# An antibody Fv against UPF0102 protein A3F83_14670

The binder, an antibody Fv, covered a helix, the loop after it and the adjoining strand of UPF0102 protein A3F83_14670 from Candidatus Glassbacteria. This surface offered hydrophobic side chains and exposed backbone. All structures and binding effects described here were computed, not measured.

Target sequence: MSYRQRKGLDSERAAAEYLGAQGFEILERRYRFGHKEIDLVARKNELVVFVEVKSRGSAVFGPAELSLRERQRKNLVEAAGGYLLEKGIAGPECSYRFDVILFHPPDNSGKVRLEHIPDAFRA

Starting Fv: VH: QVQLQQSGPELVKPGASVKISCKASGYNSDNLIISWVKQRPGEGPEWIGRILPSLNYYSSTGKFKDKATLTADKSSNTAYIHLSSLTSEDSAVYFCARDMRHRGLDYWGQGTTLTVSS VL: DIQMTQSPASLSASVGEAVTITCRLSENAGNGLAWYQQKQGKSPQLLVYRASTLAEGVPSRFSGSGSGTQFSLKINSLQPEDFGTYYCQHNYRSPTTFGGGTKLEIK

Folding the sequences together gives this model.
């Protein structure tokens, strides 16, 4: 297991713990649909949330990173469609959402910072 | 209460294409799933596929992969099936139905009769 | 694809009688089976889902049973409105498929 894979696993575990503390039940970790993957699938009441977990390992974040995410968004939407049609619970009261959980570099206190961006994008 | 209203009957020539609509009313949710079903006279129903309109994401059987395309317009709450390269084998009644997966197809449209005639 | 065989293909019965229709699957589908009734010229109507759960508004004279590869629909004390064609459908996995049907006629 590479250093980068282990760092991603730690962030995904921390994101899952955060969501649990917010009252979500984790339904899936690293759900695969074809060649696409959803980092976390969680549920709170009748809301299903598809979560992308990201870490800012460097101070360089720019518009190019956001434009590259368009392909990632399309892949995530397709995997969510696969989940909802084939595995998830269908029903008249259920809804879904796409969230991002972003880990920032530690601040002056050395504390790791988490930003939960609910409804981060629409399909 | 949920209602599914389909477009009217179609009479078309072989080789043509047709688009059948299914408008849902009394229900507007991100989790609406619409199945399409073909039924030839004297035969049982044949499942074509299903669409999740909110994501415009669909799947279909291999048999219908090159025959049918499922689309949706979320703003009008309408699902569509587009049938191409029509032959007499495509003559049938086409139904849409609300797909509740493990709870079955609980509300059905009235059906749309497609006649492919030379 | 899961192959589905209904039997009998047709059945004649009188009002007040009880009938049983069966559906045999080529693969285990757990309880993922539904039953539909279709009157001539009409859309199918859901009767039973998850093998044995009656859909809303369906009379209690209908009952479903079975699991795995063999399922049955029983109709007790047939009424005039029960004559028509019955279909099973598995919804265990994609693709979902229907049985060939059982035509129930008045004797």
């Amino acid at each position: 297991m590479s250093y980068r894979q282990r760092k991603g696993l730690d962030s995904e575990r921390a994101a899952a713990e955060y969501l649990g503390a917010q009252g979500f039940e984790i339904l899936e970790r690293r759900y695969r649909f074809g060649h696409k993957e959803i980092d976390l699938v969680a549920r709170k009441n009748e809301l299903v949330v598809f979560v992308e977990v990201k870490s800012r390992g460097s101070a360089v974040f720019g518009p190019a990173e956001l434009s590259l995410r368009e392909r990632q968004r399309k892949n995530l939407v397709e995997a969510a469609g696969g989940y909802l049609l084939e595995k998830g619970i269908a029903g008249p009261e259920c809804s879904y959402r796409f969230d991002v959980i972003l880990f920032h570099p530690p601040d002056n206190s050395g504390k790791v910072r988490l930003e939960h961006i609910p409804d981060a994008f629409r399909a | 209460q949920v209602q599914l209203q389909q477009s009217g009957p179609e009479l078309v020539k072989p080789g043509a294409s047709v688009k059948i609509s299914c408008k849902a009313s009394g229900y507007n949710s991100d989790n609406l799933i619409i199945s399409w079903v073909k039924q030839r006279p004297g035969e049982g129903p044949e499942w074509i596929g299903r669409i999740l309109p909110s994501l415009n994401y669909y799947s279909s059987t291999g048999k219908f992969k090159d025959k049918a395309t499922l689309t949706a317009d979320k703003s009008s709450n309408t699902a569509y099936i587009h049938l191409s390269s029509l032959t007499s084998e495509d003559s049938a009644v086409y139904f849409c139905a609300r797909d509740m997966r493990h709870r079955g197809l609980d509300y059905w449209g009235q059906g749309t009769t497609l006649t492919v005639s030379s | 694809d899961i192959q589905m065989t209904q039997s009998p293909a047709s059945l004649s019965a009188s009002v007040g009688e009880a009938v049983t229709i069966t559906c045999r699957l080529s693969e285990n589908a757990g309880n993922g089976l539904a039953w539909y009734q279709q009157k001539q010229g009409k859309s199918p109507q859901l009767l039973v889902y998850r093998a044995s759960t009656l859909a809303e508004g369906v009379p209690s004279r209908f009952s479903g049973s079975g699991s795995g590869t063999q399922f049955s629909l029983k109709i007790n004390s047939l009424q005039p409105e029960d004559f028509g064609t019955y279909y099973c459908q598995h919804n265990y996995r994609s693709p979902t498929t229907f049985g060939g049907g059982t035509k129930l006629e008045i004797k």

Residues are numbered sequentially along each chain, not by an antibody scheme. At the start, heavy-chain CDR-H1 lay along target P92, C94 and Y96, CDR-H2 covered the helix around L84 and L85, and CDR-H3 met the helix end and loop. Light-chain S94 hydrogen-bonded to target E86. Each candidate was compared with the parent sequence, the best design up to that point.

## 1. Heavy-chain L52→R, R101→K and R103→Y

These substitutions made the modelled interaction much weaker, and the candidate could not be placed reliably. Heavy-chain L52 had packed on target L84, R101 had hydrogen-bonded to the backbone of target L84, K87 and G88, and R103 had only grazed the loop. A charge beside leucine may have been costly, as may lysine's more limited hydrogen bonding.

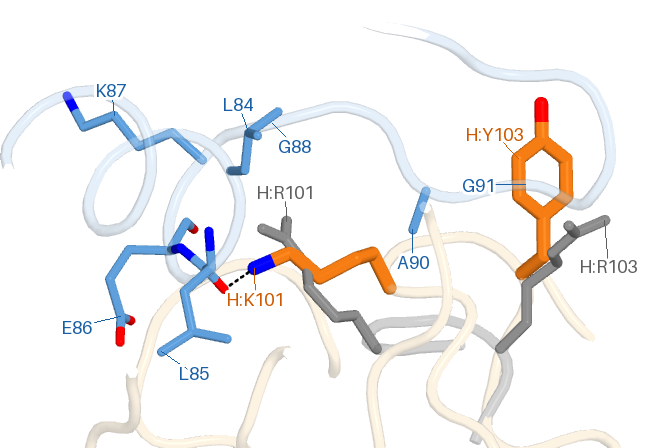
Heavy-chain R101→K and R103→Y near target L84–G88, A90 and G91, with old side chains gray, new ones orange and target residues blue. Dashes in these pictures mark polar contacts in a single prediction; only those that persist from model to model count as bonds in the text.

## 2. Heavy-chain N31→D, L55→Q and R101→Y

The modelled interaction weakened sharply, leaving no trustworthy pose. Heavy-chain N31 had bonded to the target C94 backbone, and L55 had packed on target A80, Y96 and F98. Glutamine probably suited that hydrophobic patch poorly, but R101's backbone bonds were disturbed too, so the cause was not isolated.

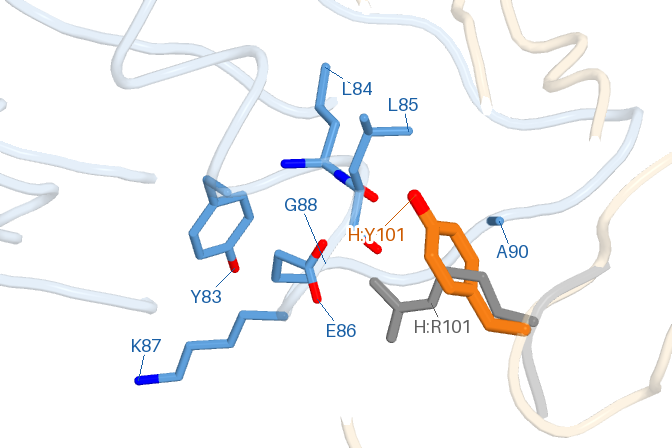
Heavy-chain R101→Y, laid onto the parent's pose, beside target Y83–G88 and A90.

## 3. Heavy-chain R101→W

With tryptophan here, the modelled interaction was plainly weaker and its geometry uncertain. Helix ends expose backbone carbonyls, which suit arginine's flexible reach and hydrogen-bond donors. A rigid indole presumably could not reproduce the bonds to target L84, K87 and G88.

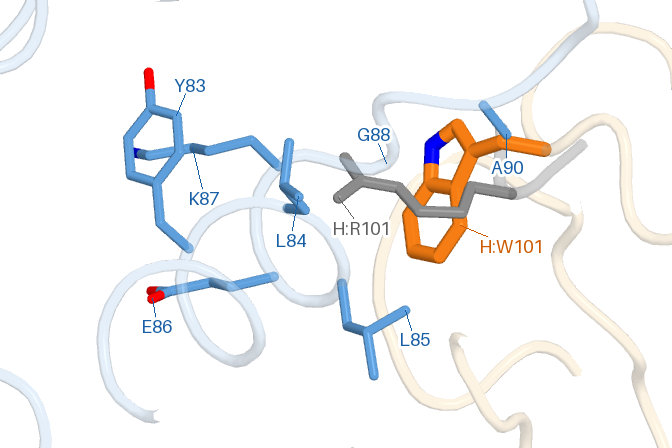
Heavy-chain R101→W beside target Y83–G88 and A90.

## 4. Heavy-chain D30→R and D106→G

This pair strengthened the modelled interaction and became the parent sequence. Heavy-chain D30 had packed on target Y96; arginine kept that contact and added a hydrogen bond to the Y96 backbone, despite the like charge of target R122 nearby. Heavy-chain 106 made no steady contact before or after. Meanwhile, heavy-chain M100 lost its packing on target P92, and R101 its bond to target G88. The new bond was a plausible source of the gain, though an indirect effect of glycine on CDR-H3 remained possible.

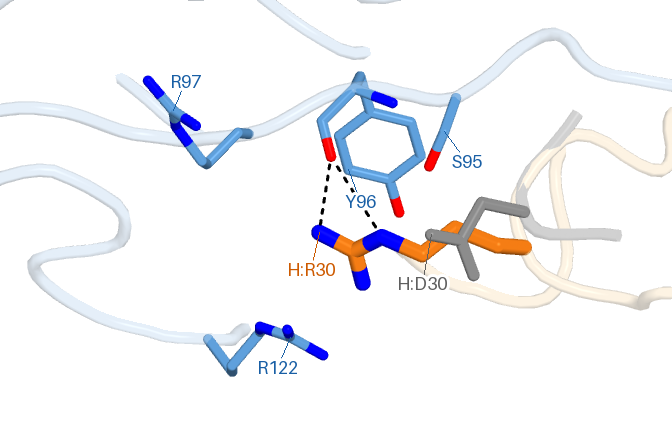
Heavy-chain D30→R beside target S95, Y96, R97 and R122.

## 5. Heavy-chain R103→F

The modelled interaction was essentially unchanged, so the parent stayed. Arginine had brushed target A90 and G91, and phenylalanine brushed only A90. Such marginal contact probably left little to gain or lose.

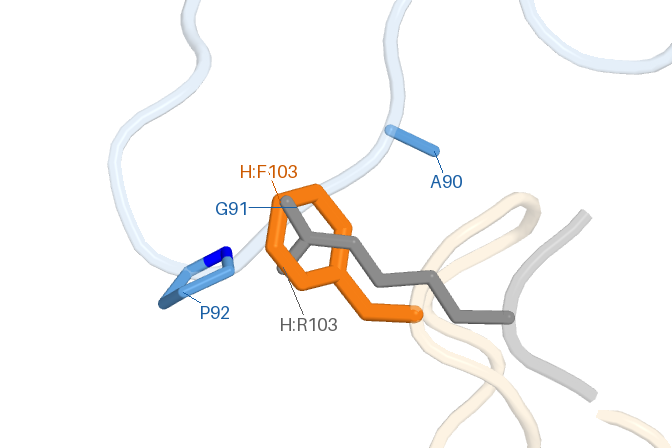
Heavy-chain R103→F near target A90, G91 and P92.

## 6. Heavy-chain Y27→L, S54→Y and R101→E

A weaker modelled interaction followed. At heavy-chain 27, leucine lost tyrosine's bond to the target G91 backbone. At heavy-chain 54, tyrosine exchanged serine's bond to target Y96 for contacts with A123. Heavy-chain 101 moved from target L85 and E86 to the loop backbone at I89–G91. The new contacts apparently did not repay the lost ones.

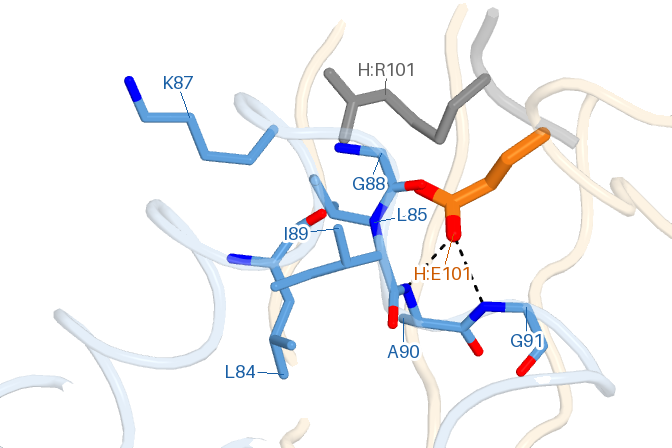
Heavy-chain R101→E near target L84, L85 and K87–G91.

## 7. Heavy-chain L55→P

Proline left the modelled interaction far weaker, with no dependable pose. Leucine had packed against target Y96 and F98. Proline is shorter and constrains the backbone, so it may have both vacated this patch and distorted CDR-H2.

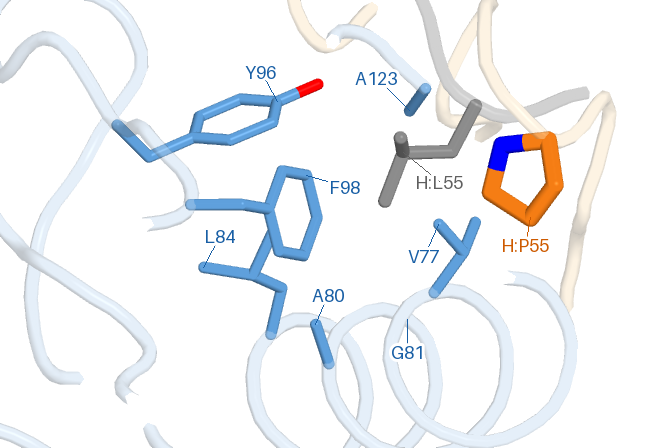
Heavy-chain L55→P near target V77, A80, L84, Y96 and F98.

## 8. Heavy-chain R50→Y

The modelled interaction became much weaker, and no clear arrangement emerged. Arginine had both packed on target L85 and bonded to its backbone. A stiff aromatic ring probably could not do both jobs from this position.

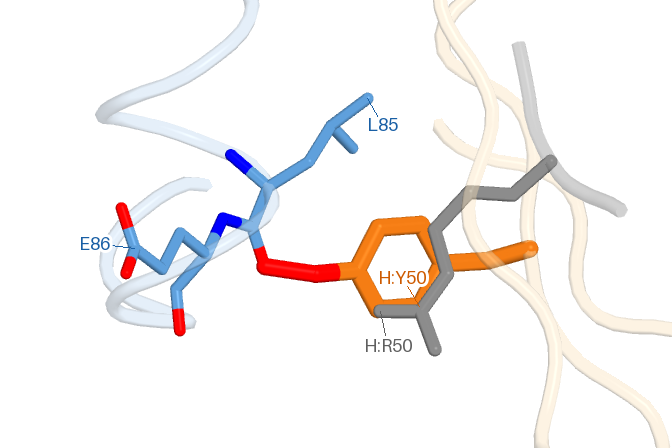
Heavy-chain R50→Y beside target L85 and E86.

## 9. Heavy-chain N31→A, H102→D and R103→F

Together these gave a stronger modelled interaction, and all were carried forward. Heavy-chain A31 still packed on target C94, position 102 remained without steady contact, and F103 now packed on target A90 and G91. Heavy-chain R30 gained packing on target R122 and R98 bonded to the target P92 backbone, while L52 lost contact with target L85. Since R103→F alone had been neutral, the gain probably required at least one of the other substitutions.

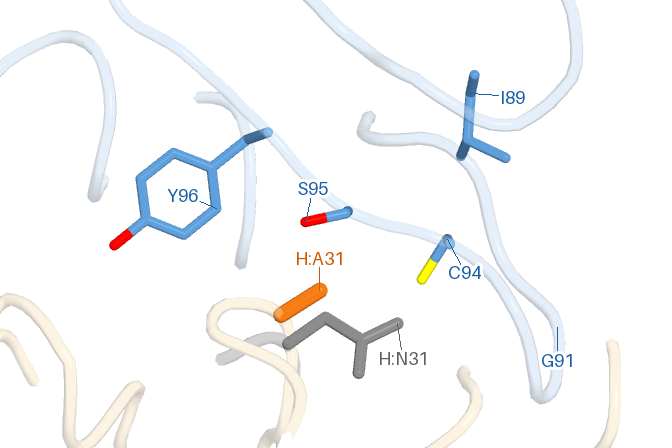
Heavy-chain N31→A near target I89, G91 and C94–Y96.

## 10. Heavy-chain R30→E, Y57→H and R101→Q

The modelled interaction came out much weaker. Heavy-chain E30 formed a salt bridge with target R122, but H57 lost tyrosine's packing on target E78 and G82. Heavy-chain Q101 bonded to the backbone of target L84 and I89 instead of L84 and G88, and left A90. Light-chain S94 also lost its bond to target E86. An attractive charge pair was not enough to rescue this combination.

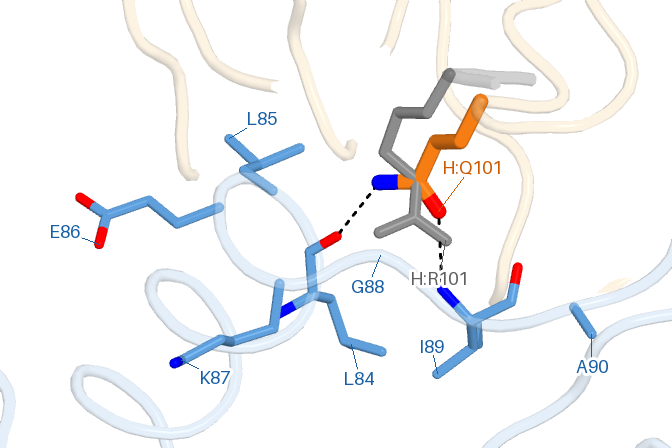
Heavy-chain R101→Q beside target L84–A90.

## 11. Heavy-chain I51→K, Y58→R and R101→Q

Here the modelled interaction fell off steeply, and the pose was unresolved. Heavy-chain I51 and Y58 had made only glancing contact with target L85, so their contacts explained little. New charges may have unsettled CDR-H2, while glutamine shortened the reach from heavy-chain 101 to the helix end.

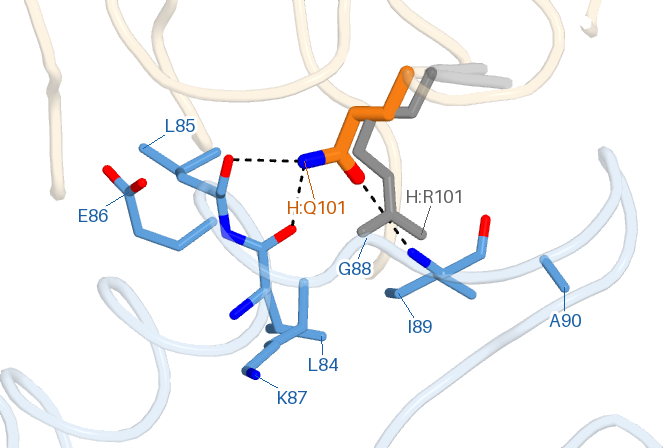
Heavy-chain R101→Q near target L84–A90.

## 12. Heavy-chain Y57→S

Serine made the modelled interaction stronger, giving a new parent sequence. Tyrosine had spread over target F33, E78, G81, G82 and L85, whereas serine touched only G81. Heavy-chain L52 regained packing on target L85. Removing bulk may have let CDR-H2 settle better against the helix; broader contact need not mean better fit.

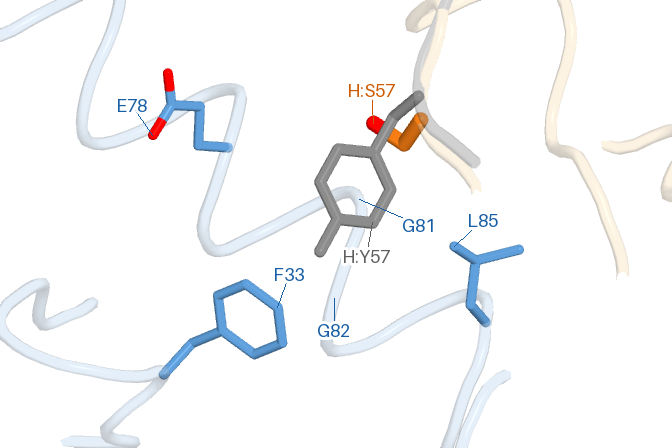
Heavy-chain Y57→S near target F33, E78, G81, G82 and L85.

## 13. Heavy-chain R30→D and S57→V

The pair weakened the modelled interaction. Heavy-chain D30 still packed on target Y96 but lost the backbone bond and the packing on R122. Heavy-chain V57 added contact with target L85. The result fitted a preference for arginine at 30, although valine's branched bulk could also have contributed.

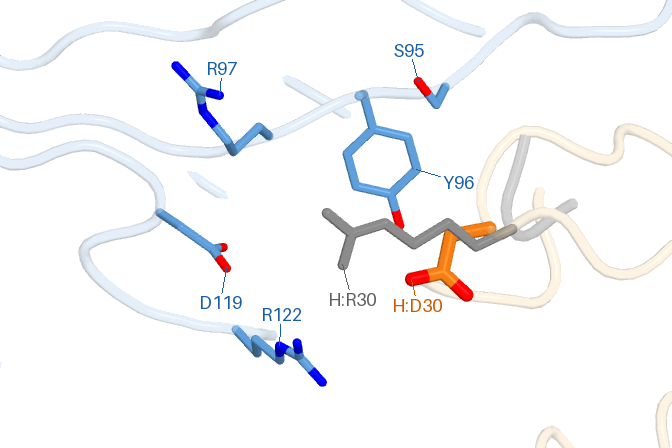
Heavy-chain R30→D near target S95–R97, D119 and R122.

## 14. Heavy-chain R30→T, A31→P and R50→K

A far weaker modelled interaction resulted. Heavy-chain T30 left target Y96 and R122 for E93 and C94, while P31 traded target S95 for Y96. Heavy-chain Y27 and S29 lost their bonds to the target backbone, and light-chain S94 its bond to target E86. Heavy-chain K50 preserved arginine's contacts with target L85, which pointed to a displaced CDR-H1 as the likelier problem.

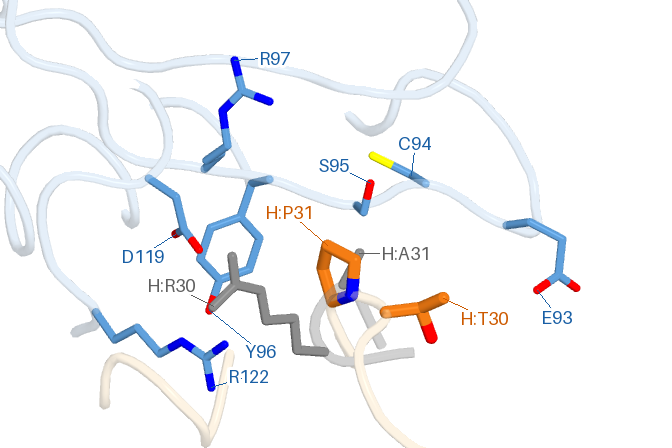
Heavy-chain R30→T and A31→P near target E93–R97, D119 and R122.

## 15. Heavy-chain A31→I, S54→G and L55→I

The modelled interaction was much weaker with these substitutions. Heavy-chain I31 added packing on target Y96, but G54 lacked the hydroxyl that had bonded to it, and I55 traded target F98 for G81. Heavy-chain I33 and R50 lost, respectively, packing on and a bond to target L85, and Y27 lost its bond to target P92. New backbone bonds from heavy-chain K74 and R101 apparently did not compensate.

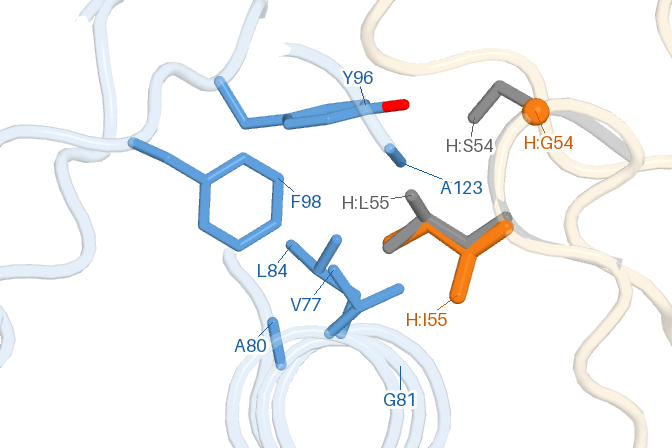
Heavy-chain L55→I and S54→G near target V77, A80, G81, Y96, F98 and A123.

## The resulting design

Candidate 12 was the best overall, carrying heavy-chain D30→R, N31→A, Y57→S, H102→D, R103→F and D106→G. Its modelled interaction was much stronger than the starting design's, with moderate confidence in the interface.

Final Fv: VH: QVQLQQSGPELVKPGASVKISCKASGYNSRALIISWVKQRPGEGPEWIGRILPSLNSYSSTGKFKDKATLTADKSSNTAYIHLSSLTSEDSAVYFCARDMRDFGLGYWGQGTTLTVSS VL: DIQMTQSPASLSASVGEAVTITCRLSENAGNGLAWYQQKQGKSPQLLVYRASTLAEGVPSRFSGSGSGTQFSLKINSLQPEDFGTYYCQHNYRSPTTFGGGTKLEIK

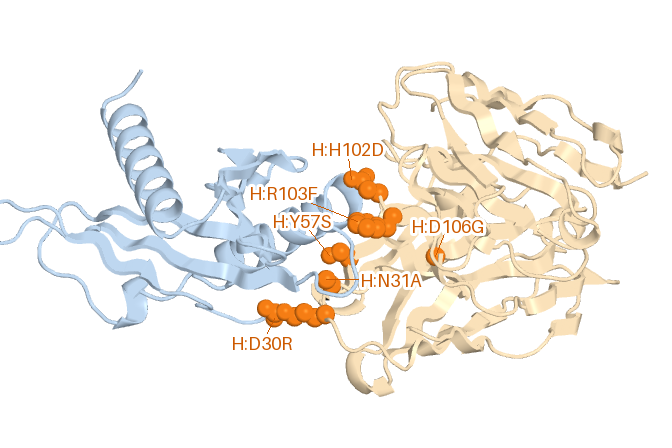
The final complex, with the target pale blue, the binder pale orange and side chains that differ from the start as orange spheres.

## What this target wants

The predictions favored hydrogen bonds to exposed target backbone around a hydrophobic center. Heavy-chain Y27, S29 and R30 supplied them along target P92, C94 and Y96, and heavy-chain R50, R98 and R101 at the helix end and loop. Single substitutions argued against aromatic rings at heavy-chain 50 and 101, and no candidate replacing R101 improved on its parent.

The central packing favored heavy-chain L55 against target V77, A80, Y96 and F98, with heavy-chain I33 and L52 on target L85. Small residues appeared to suit the neighboring positions: serine at heavy-chain 57 and, less certainly, alanine at 31 and serine at 54. Light-chain S94 retained its bond to target E86.

The predictions discouraged proline at heavy-chain 55 and tyrosine's bulk at 57. Evidence against acidic residues at heavy-chain 30, or polar ones at 52 and 55, came only from combined substitutions and was less firm.